Target, the biliverdin-producing heme oxygenase from Halomonas: MEADELARFLKRYTRQAHHRVDQHPRLKPLMQAELDLADYGRALAALYPAVNWLEHWVAKALEAFELAYPLVPRGPLLAADLIALGLAPAPTPPPQAEAMPASKACALGALYVLEGSRLGGDMIAHHVHQRLGNDAPMGFFTAPHPLGDGFWQAFWRFAAAECPPREWASMGNAAQQTFETFNAMLSLAPRG

Starting design, a 63-residue minibinder: MSDKIYDLLQEIKMKIYLVKKKGGNKELIEKLIKLVVRAAEGDYENFEEDYQKLKKEVDKWLS

Predicted complex (target, then binder):
Amino acid sequence: MEADELARFLKRYTRQAHHRVDQHPRLKPLMQAELDLADYGRALAALYPAVNWLEHWVAKALEAFELAYPLVPRGPLLAADLIALGLAPAPTPPPQAEAMPASKACALGALYVLEGSRLGGDMIAHHVHQRLGNDAPMGFFTAPHPLGDGFWQAFWRFAAAECPPREWASMGNAAQQTFETFNAMLSLAPRG
Amino acid sequence: MSDKIYDLLQEIKMKIYLVKKKGGNKELIEKLIKLVVRAAEGDYENFEEDYQKLKKEVDKWLS
């Protein structure tokens, strides 16, 4: 019950920032009808530094607030996908290495952005497989979640247990800023 | 893309997740993906009506 209320709140709170990431020009080819392997590679090249940054930021945030949530980085799988396509993974701009999330709620906001991306990744994996078949390396998009198929419900139960209602706005603000930073990193990524 | 179409795409994303979780009806997933591809191509003609028809089929399968 409280997990469902939090999920609805976060979805509404971050809607516009999430929309901008989903519609980012460098990611749009991933769902287009005429997706080819070159477009796929360029989209992965743009994704890599943003994903790698986000995973490192979330890992630091979970550690800083002692949040016992299983995180298995997929950045290495994305790098391997790029190498299999004959592309070099671009260096990740350093996260604000000295910056720390302000609170546990802020850490959960960043985690929400990372975990929610798996739902979009499932859509992308299905479409890429339909268009490109075995020619497209998809280690990143097909990596299993450590919590299994029910991971999204498990995330919300975890978040609701750790984030009381008075902190939901803080979680939402952090998630919004995380989407905005991810968007900016997609825009700045080398064009490969 | 309007806010309304974007909201429907978020619904579709969740429906795909739920179908996959329940056993992965490939036919329903492919139909849902085709709508997402149409929206990505800017084809919004009859989008909501087509989704509402598909939604009924998906929700019945999930029930």

The site on the target is mostly helical. It includes a polar stretch (K11, R15, H19, D22, Q23), methionine M31 with the loop residues Q32 and A33, a helical face running from L119 to H127, and the segment from D149 to Q153. The binder's first helix reaches from the polar stretch across L119 and M123 to W152, while its second lies against target M31, A33, M123, H126 and H127.

All structures and binding effects here are computed, and however reasonable they look, none has been measured. Each variant is made from, and compared with, the incumbent, the leading design at that point.

## Variant 1: D7K

D7, in the binder's first helix, forms a salt bridge with target R15. With lysine here, predicted binding is much weaker, and the starting design remains the incumbent. The variant cannot be placed reliably on the target, so its contacts are unknown. The likely cause is charge reversal, which turns an attraction to the arginine into a repulsion.

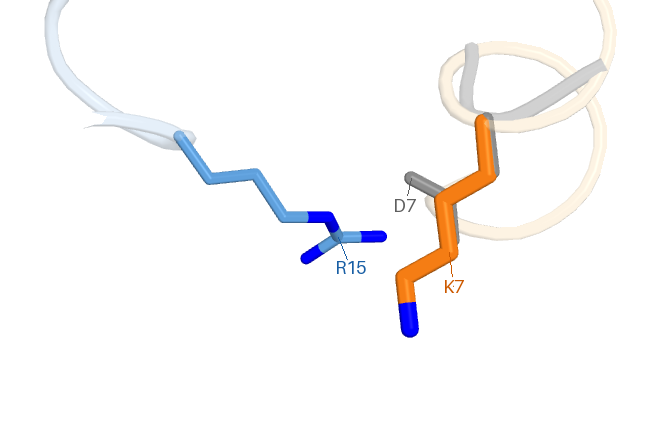
D7K beside target R15, with the variant laid onto the earlier design's pose; in the close-ups the old side chain is gray, the new one orange and target residues blue. Each close-up shows one of several predicted models, with close polar atoms joined by dashes; the discussion ignores those that don't recur across predictions.

## Variant 2: V19I

Binder V19 sits in the first helix and has no consistent contact with the target. The isoleucine variant is predicted to bind more tightly and becomes the incumbent. I19 also stays clear of the target, but binder K21 now meets target G150, and binder I33 meets target H127. The effect appears indirect: an extra methylene may adjust how the binder's helices sit together.

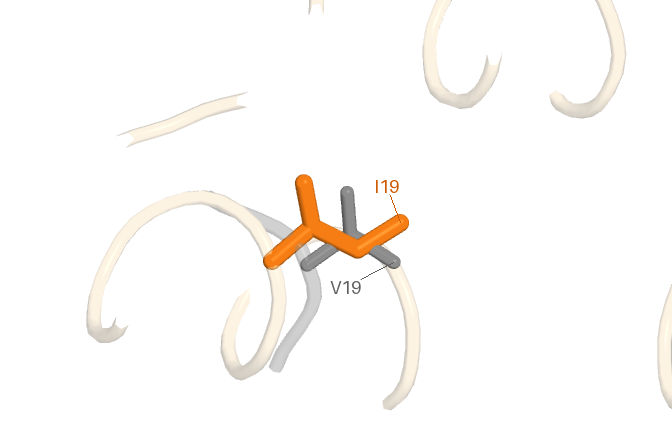
V19I, with no target residue near enough to be drawn.

## Variant 3: I33K

I33, in the binder's second helix, rests against target M123, H126 and H127. Lysine is predicted to be severely damaging and is dropped. No dependable model of the complex emerges. A branched hydrocarbon suits methionine and the faces of histidine rings, whereas lysine would probably have to shed water from its charge without finding a good partner.

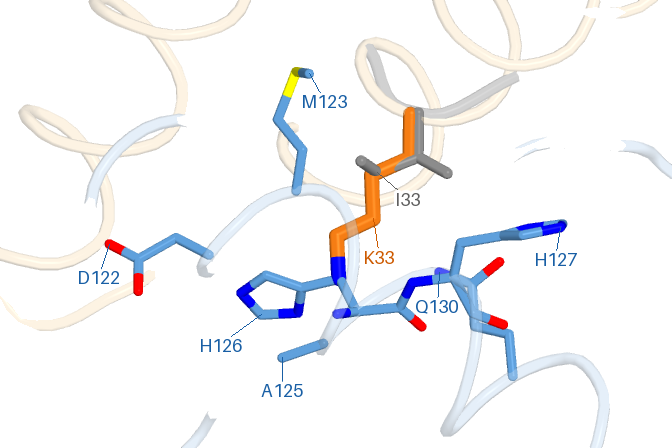
I33K laid onto the earlier design's pose, near target residues including M123, H126 and H127.

## Variant 4: E41D

Binder E41, in the second helix, lies against target Q32 and A33 and hydrogen-bonds to the A33 backbone. The aspartate variant outperforms the incumbent in silico and replaces it. D41 keeps the hydrogen bond while giving up the other contacts, and binder A40 now reaches target Q32. A shorter acid plausibly makes the same bond with less flexibility to lose, and lets the helix settle closer to the loop.

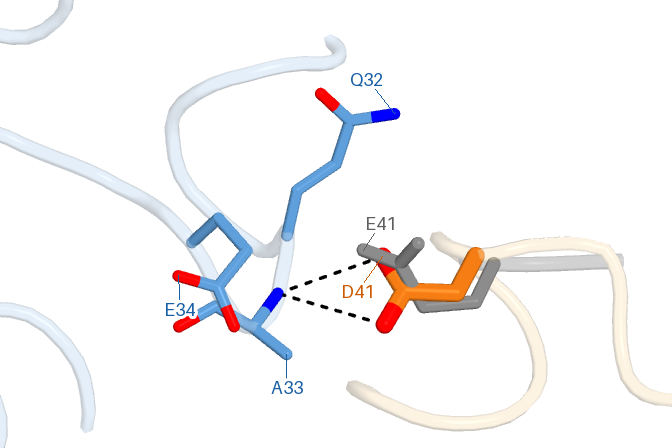
E41D beside target Q32, A33 and E34.

## Variant 5: V37M

Binder V37 is nestled among target M31, A33 and H127. With methionine, the design is predicted to bind far more weakly, so valine stays. M37 touches A33 and H127 but not M31. Binder I33 also loses target M31 and H127, and binder K13 loses target L119. These scattered losses suggest that the longer side chain shifts the binder, so being hydrophobic is not enough here.

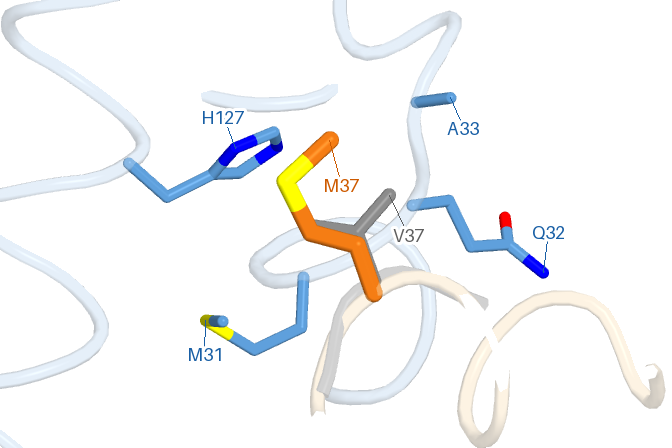
V37M among target M31, Q32, A33 and H127.

## Variant 6: K4E

K4, early in the binder's first helix, makes no lasting contact with the target. Glutamate is predicted to be tolerated, with no real gain, and the incumbent stands. E4 only grazes target R15. A complementary charge seems to be worth little when it is so loosely placed.

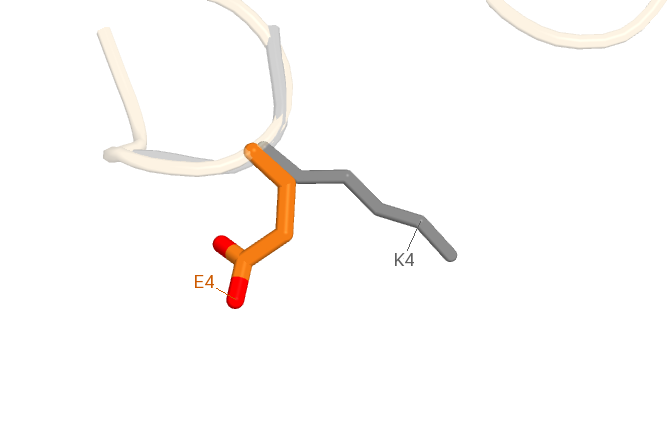
K4E, with no target residue within drawing range.

## Variant 7: A40V

Binder A40 touches target M31 and Q32 from the second helix. Predicted binding is essentially unchanged with valine, and alanine is retained. V40 keeps both neighbors and also reaches target K28. There appears to be room for a slightly larger group, although the added contact brings no clear benefit.

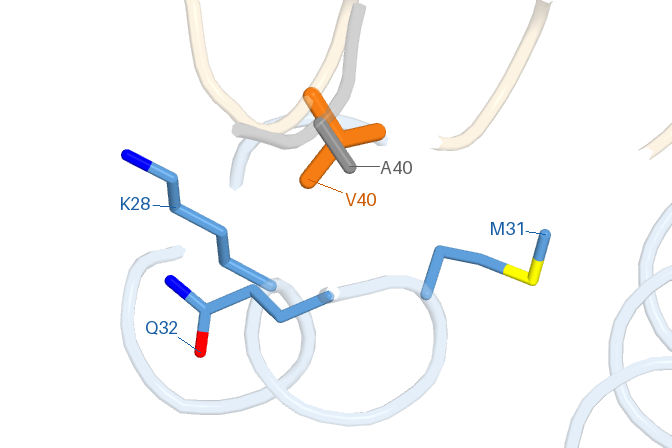
A40V beside target K28, M31 and Q32.

## Variant 8: Q10N + V37T + D41E

Binder Q10 brushes target K11, H18 and D22, binder V37 contacts target M31, A33 and H127, and binder D41 bonds to the target's A33 backbone. The combination underperforms badly in silico and is discarded. Its position on the target is uncertain. D41E undoes an earlier gain, and V37T puts a hydroxyl in largely nonpolar surroundings. Either could contribute, as could Q10N, and their effects cannot be separated.

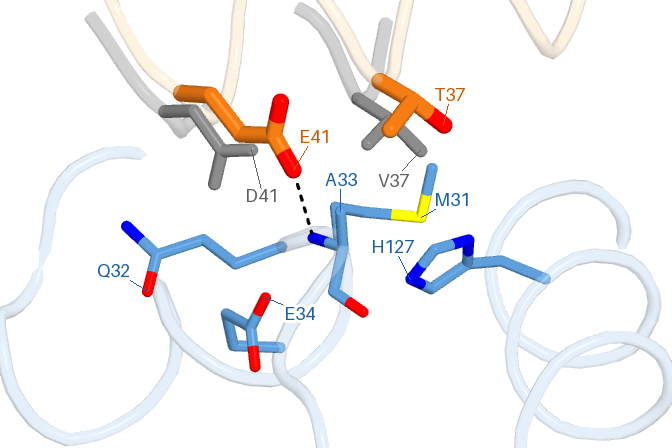
V37T and D41E near target M31, Q32, A33, E34 and H127.

## Variant 9: M1H + I29Y + V36W

The binder's terminal M1 touches target Q23. In its second helix, I29 leans on target H126, and V36 on target M31 and M123. Predicted binding is far weaker, and none of the mutations is kept.

H1 only skims Q23, Y29 loses H126, and W36 still meets both methionines. Binder K20 gains a salt bridge to target D149, but binder K13 loses target M123, and binder I33 loses target M31 and H127. The bulky aromatics may force a poorer fit, though no single mutation can be blamed.

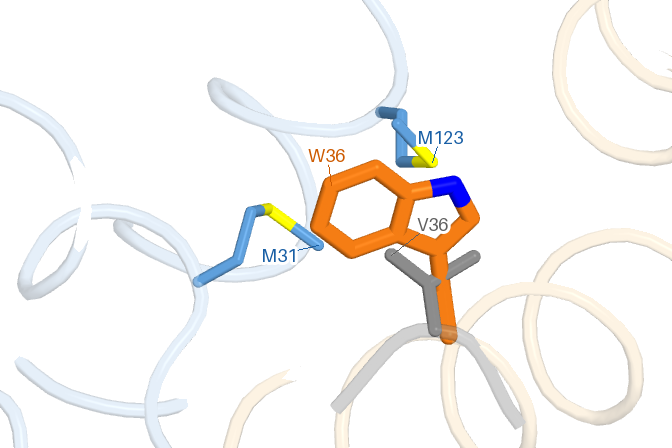
V36W against target M31 and M123.

## Variant 10: D41L

Binder D41 hydrogen-bonds to the backbone of target A33. Leucine is predicted to be highly damaging, so aspartate remains. L41 touches A33, but its side chain cannot hydrogen-bond. Binder I33 and V37 both lose target M31, and binder K13 loses target L119. Since aspartate and glutamate both make the bond, it probably anchors this end of the helix, with the shorter acid fitting better.

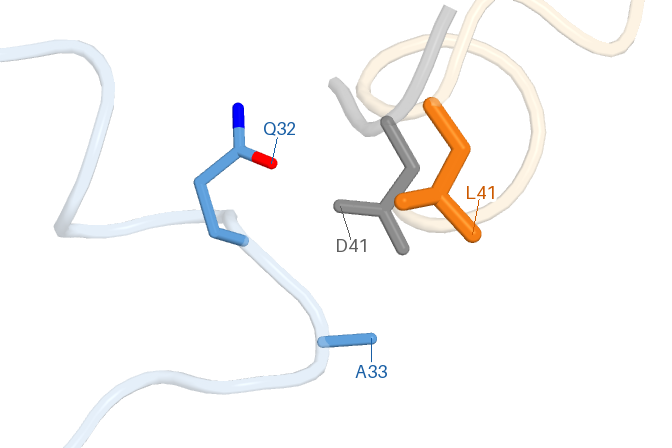
D41L beside target Q32 and A33.

## Variant 11: S2L + I16T + V37Y

Binder S2 has a glancing contact with target H19, binder I16 lies on target M123, and binder V37 sits among target M31, A33 and H127. The variant is predicted to bind much more weakly and is set aside. The modelling yields no trustworthy arrangement. Tyrosine may be too large where methionine already fits poorly, and threonine offers M123 less nonpolar surface, but neither explanation is tested alone.

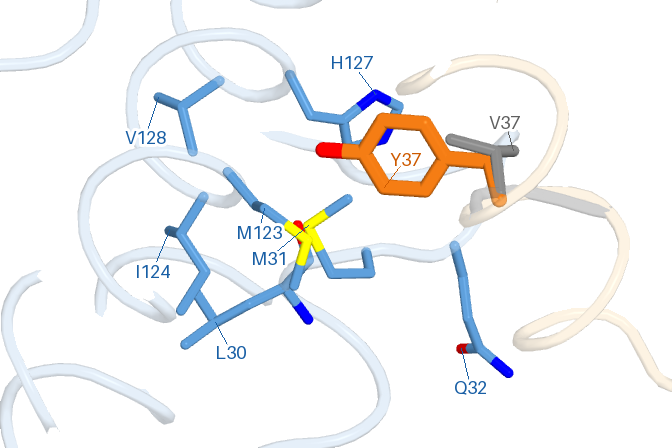
V37Y laid onto the earlier design's pose, near target residues including M31, M123, I124 and H127.

## Variant 12: L18I

L18, in the binder's first helix, is only marginally in contact with target Q153. Isoleucine performs about as well in silico, and the incumbent is unchanged. I18 has no persistent target contact. Binder Y17 picks up target D149 while binder K21 loses target G150, a minor rearrangement consistent with position 18 being peripheral.

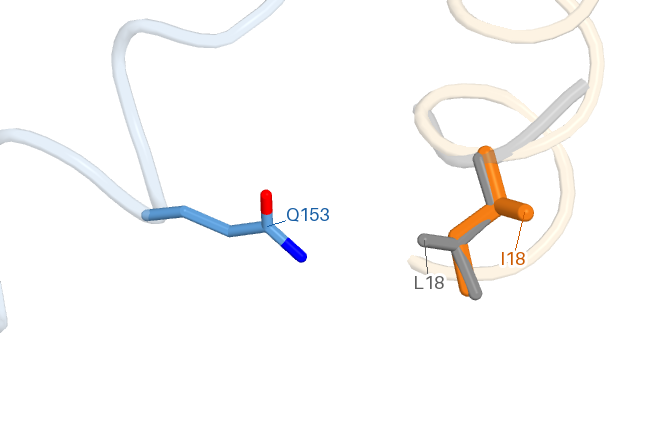
L18I near target Q153.

## Variant 13: Y17F

Binder Y17 lies against target L119, G150, F151, W152 and Q153. It also hydrogen-bonds to Q153 and to the backbones of D149 and W152. With phenylalanine, predicted binding is much weaker, so tyrosine stays.

F17 still meets L119, F151 and W152, but its hydrogen bonds are gone, and a new backbone bond from binder A40 to target Q32 does not compensate. Only the hydroxyl has been removed, which suggests that this pocket needs polar anchoring as well as an aromatic ring.

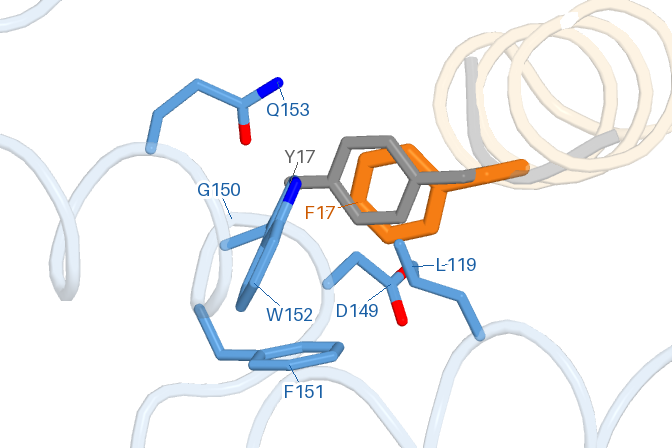
Y17F among target L119 and residues D149 to Q153.

## Variant 14: Q10D + K20F + K26E

Binder Q10 lightly touches target K11, H18 and D22, binder K20 forms a salt bridge with target D122, and binder K26 has no regular partner on the target. The combination is predicted to be advantageous and becomes the incumbent, carrying all three mutations forward.

D10 forms a salt bridge with K11. F20 gives up the ionic pairing but lies against D122 and target H126, and E26 touches and hydrogen-bonds to the same histidine. These gains apparently outweigh losses that include the bonds from binder Y6 and Y17 to the backbones of target H19 and W152, respectively. This variant cannot show which mutation matters most.

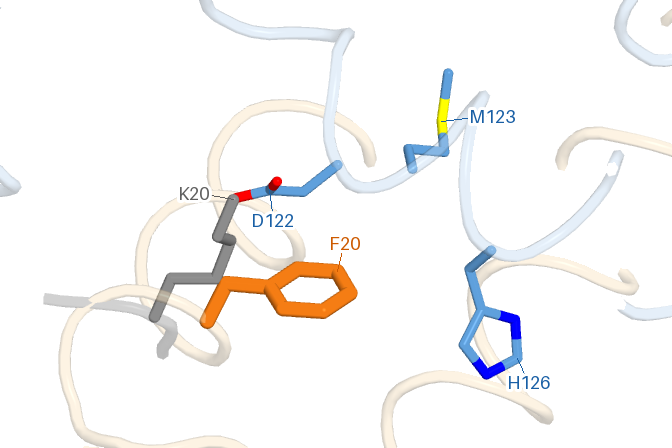
K20F beside target D122, M123 and H126.

## Variant 15: F20D + K21P + E30R

Binder F20 contacts target D122 and H126, binder K21 touches target D149 and hydrogen-bonds to target Q153, and binder E30 is just within reach of target H126 and Q130. The variant falls far short in silico, and the incumbent holds.

D20 and R30 have no stable target contacts, while P21 keeps D149 but loses the bond to Q153. Aspartate may be repelled by D122, and proline tends to disrupt helices. Both are reasonable suspects, but the mutations are tested only together.

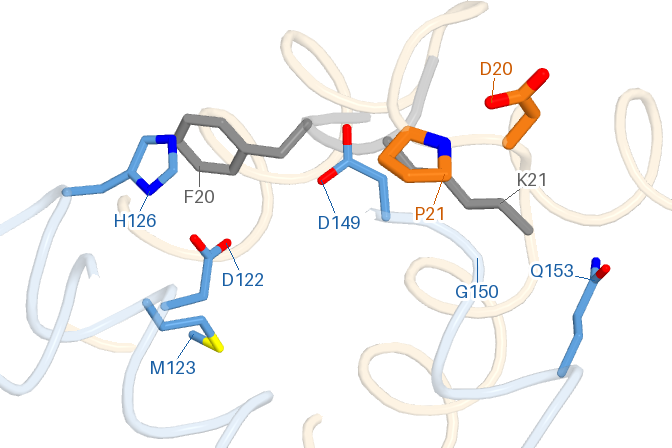
K21P and F20D near target D122, M123, H126, D149, G150 and Q153.

## Variant 16: E26K

Binder E26 touches and hydrogen-bonds to target H126, and this mutation restores the original lysine. Predicted binding is about the same, and E26 is retained. K26 does not engage the target, but binder E30 takes over the bond to H126. The glutamates appear able to stand in for each other, so the gain in variant 14 probably owes more to Q10D, K20F or both.

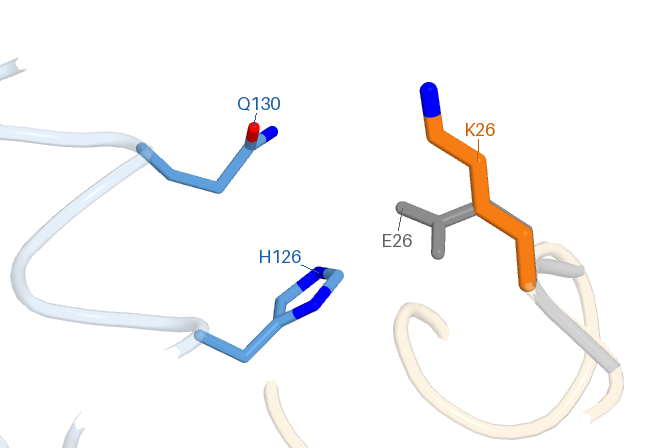
E26K near target H126 and Q130.

## Variant 17: E30D

E30, in the binder's second helix, makes only faint contact with target H126 and Q130. Aspartate is predicted to be neutral in effect and is not adopted. D30 hydrogen-bonds to H126, while binder E26 no longer lies as closely against it. One interaction with the histidine seems to be traded for another.

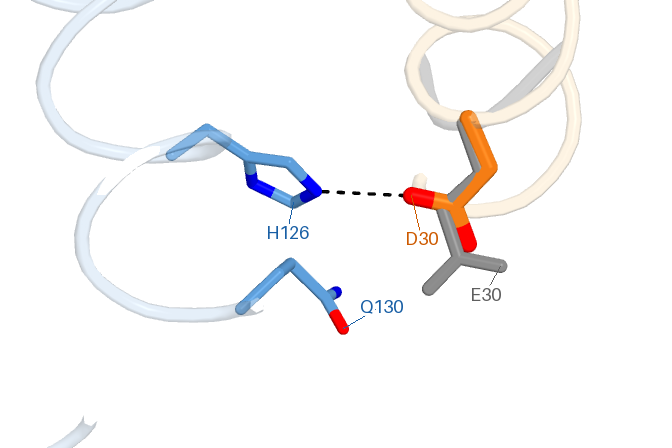
E30D near target H126 and Q130.

## The final design

The best design overall is variant 14, which carries Q10D + V19I + K20F + K26E + E41D. It is predicted to bind far more tightly than the starting design, and its interface is modelled with confidence.

Final sequence: MSDKIYDLLDEIKMKIYLIFKKGGNEELIEKLIKLVVRAADGDYENFEEDYQKLKKEVDKWLS

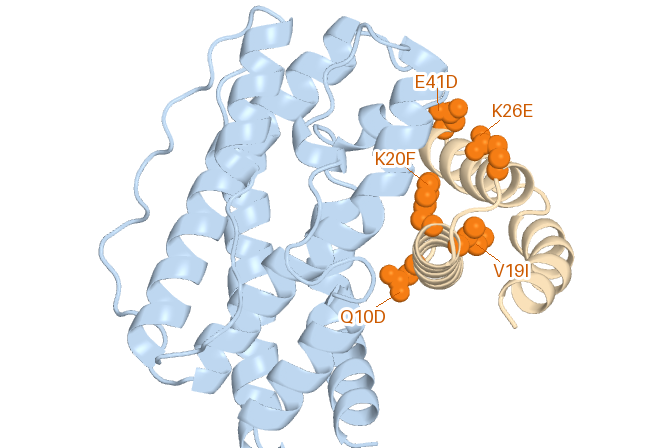
The whole final complex, with the target in pale blue, the binder in pale orange and the side chains that differ from the start as orange spheres.

## What this target wants

The predictions favor acidic residues facing the target's basic patch. Binder D3 and D7 pair with target R15, and binder D10 with target K11, with the clearest evidence at position 7. At binder position 17 they favor tyrosine, whose ring meets target L119, F151 and W152 and whose hydroxyl can bond to the D149 backbone.

The middle of the modelled interface is nonpolar, with binder I16, I29, I33, V36 and V37 covering target M31, M123, H126 and H127. Isoleucine at 33 and a compact valine at 37 are preferred over the replacements tried. Beside this core, the predictions favor aspartate at binder position 41, bonded to the target's A33 backbone, and isoleucine at 19, which seems to act indirectly. Binder F20 suits the surface by target D122 and H126, although its own contribution is not isolated.

The changes to avoid, on these predictions, are a positive charge at binder position 7 or 33, a longer side chain at 37, and the loss of hydrogen bonding at 17 or 41. Large aromatics at 29 and 36 and proline at 21 are doubtful, having appeared only in combinations. Binder positions 4, 18, 26, 30 and 40 tolerate the single substitutions tried, and an added contact there does not by itself strengthen predicted binding.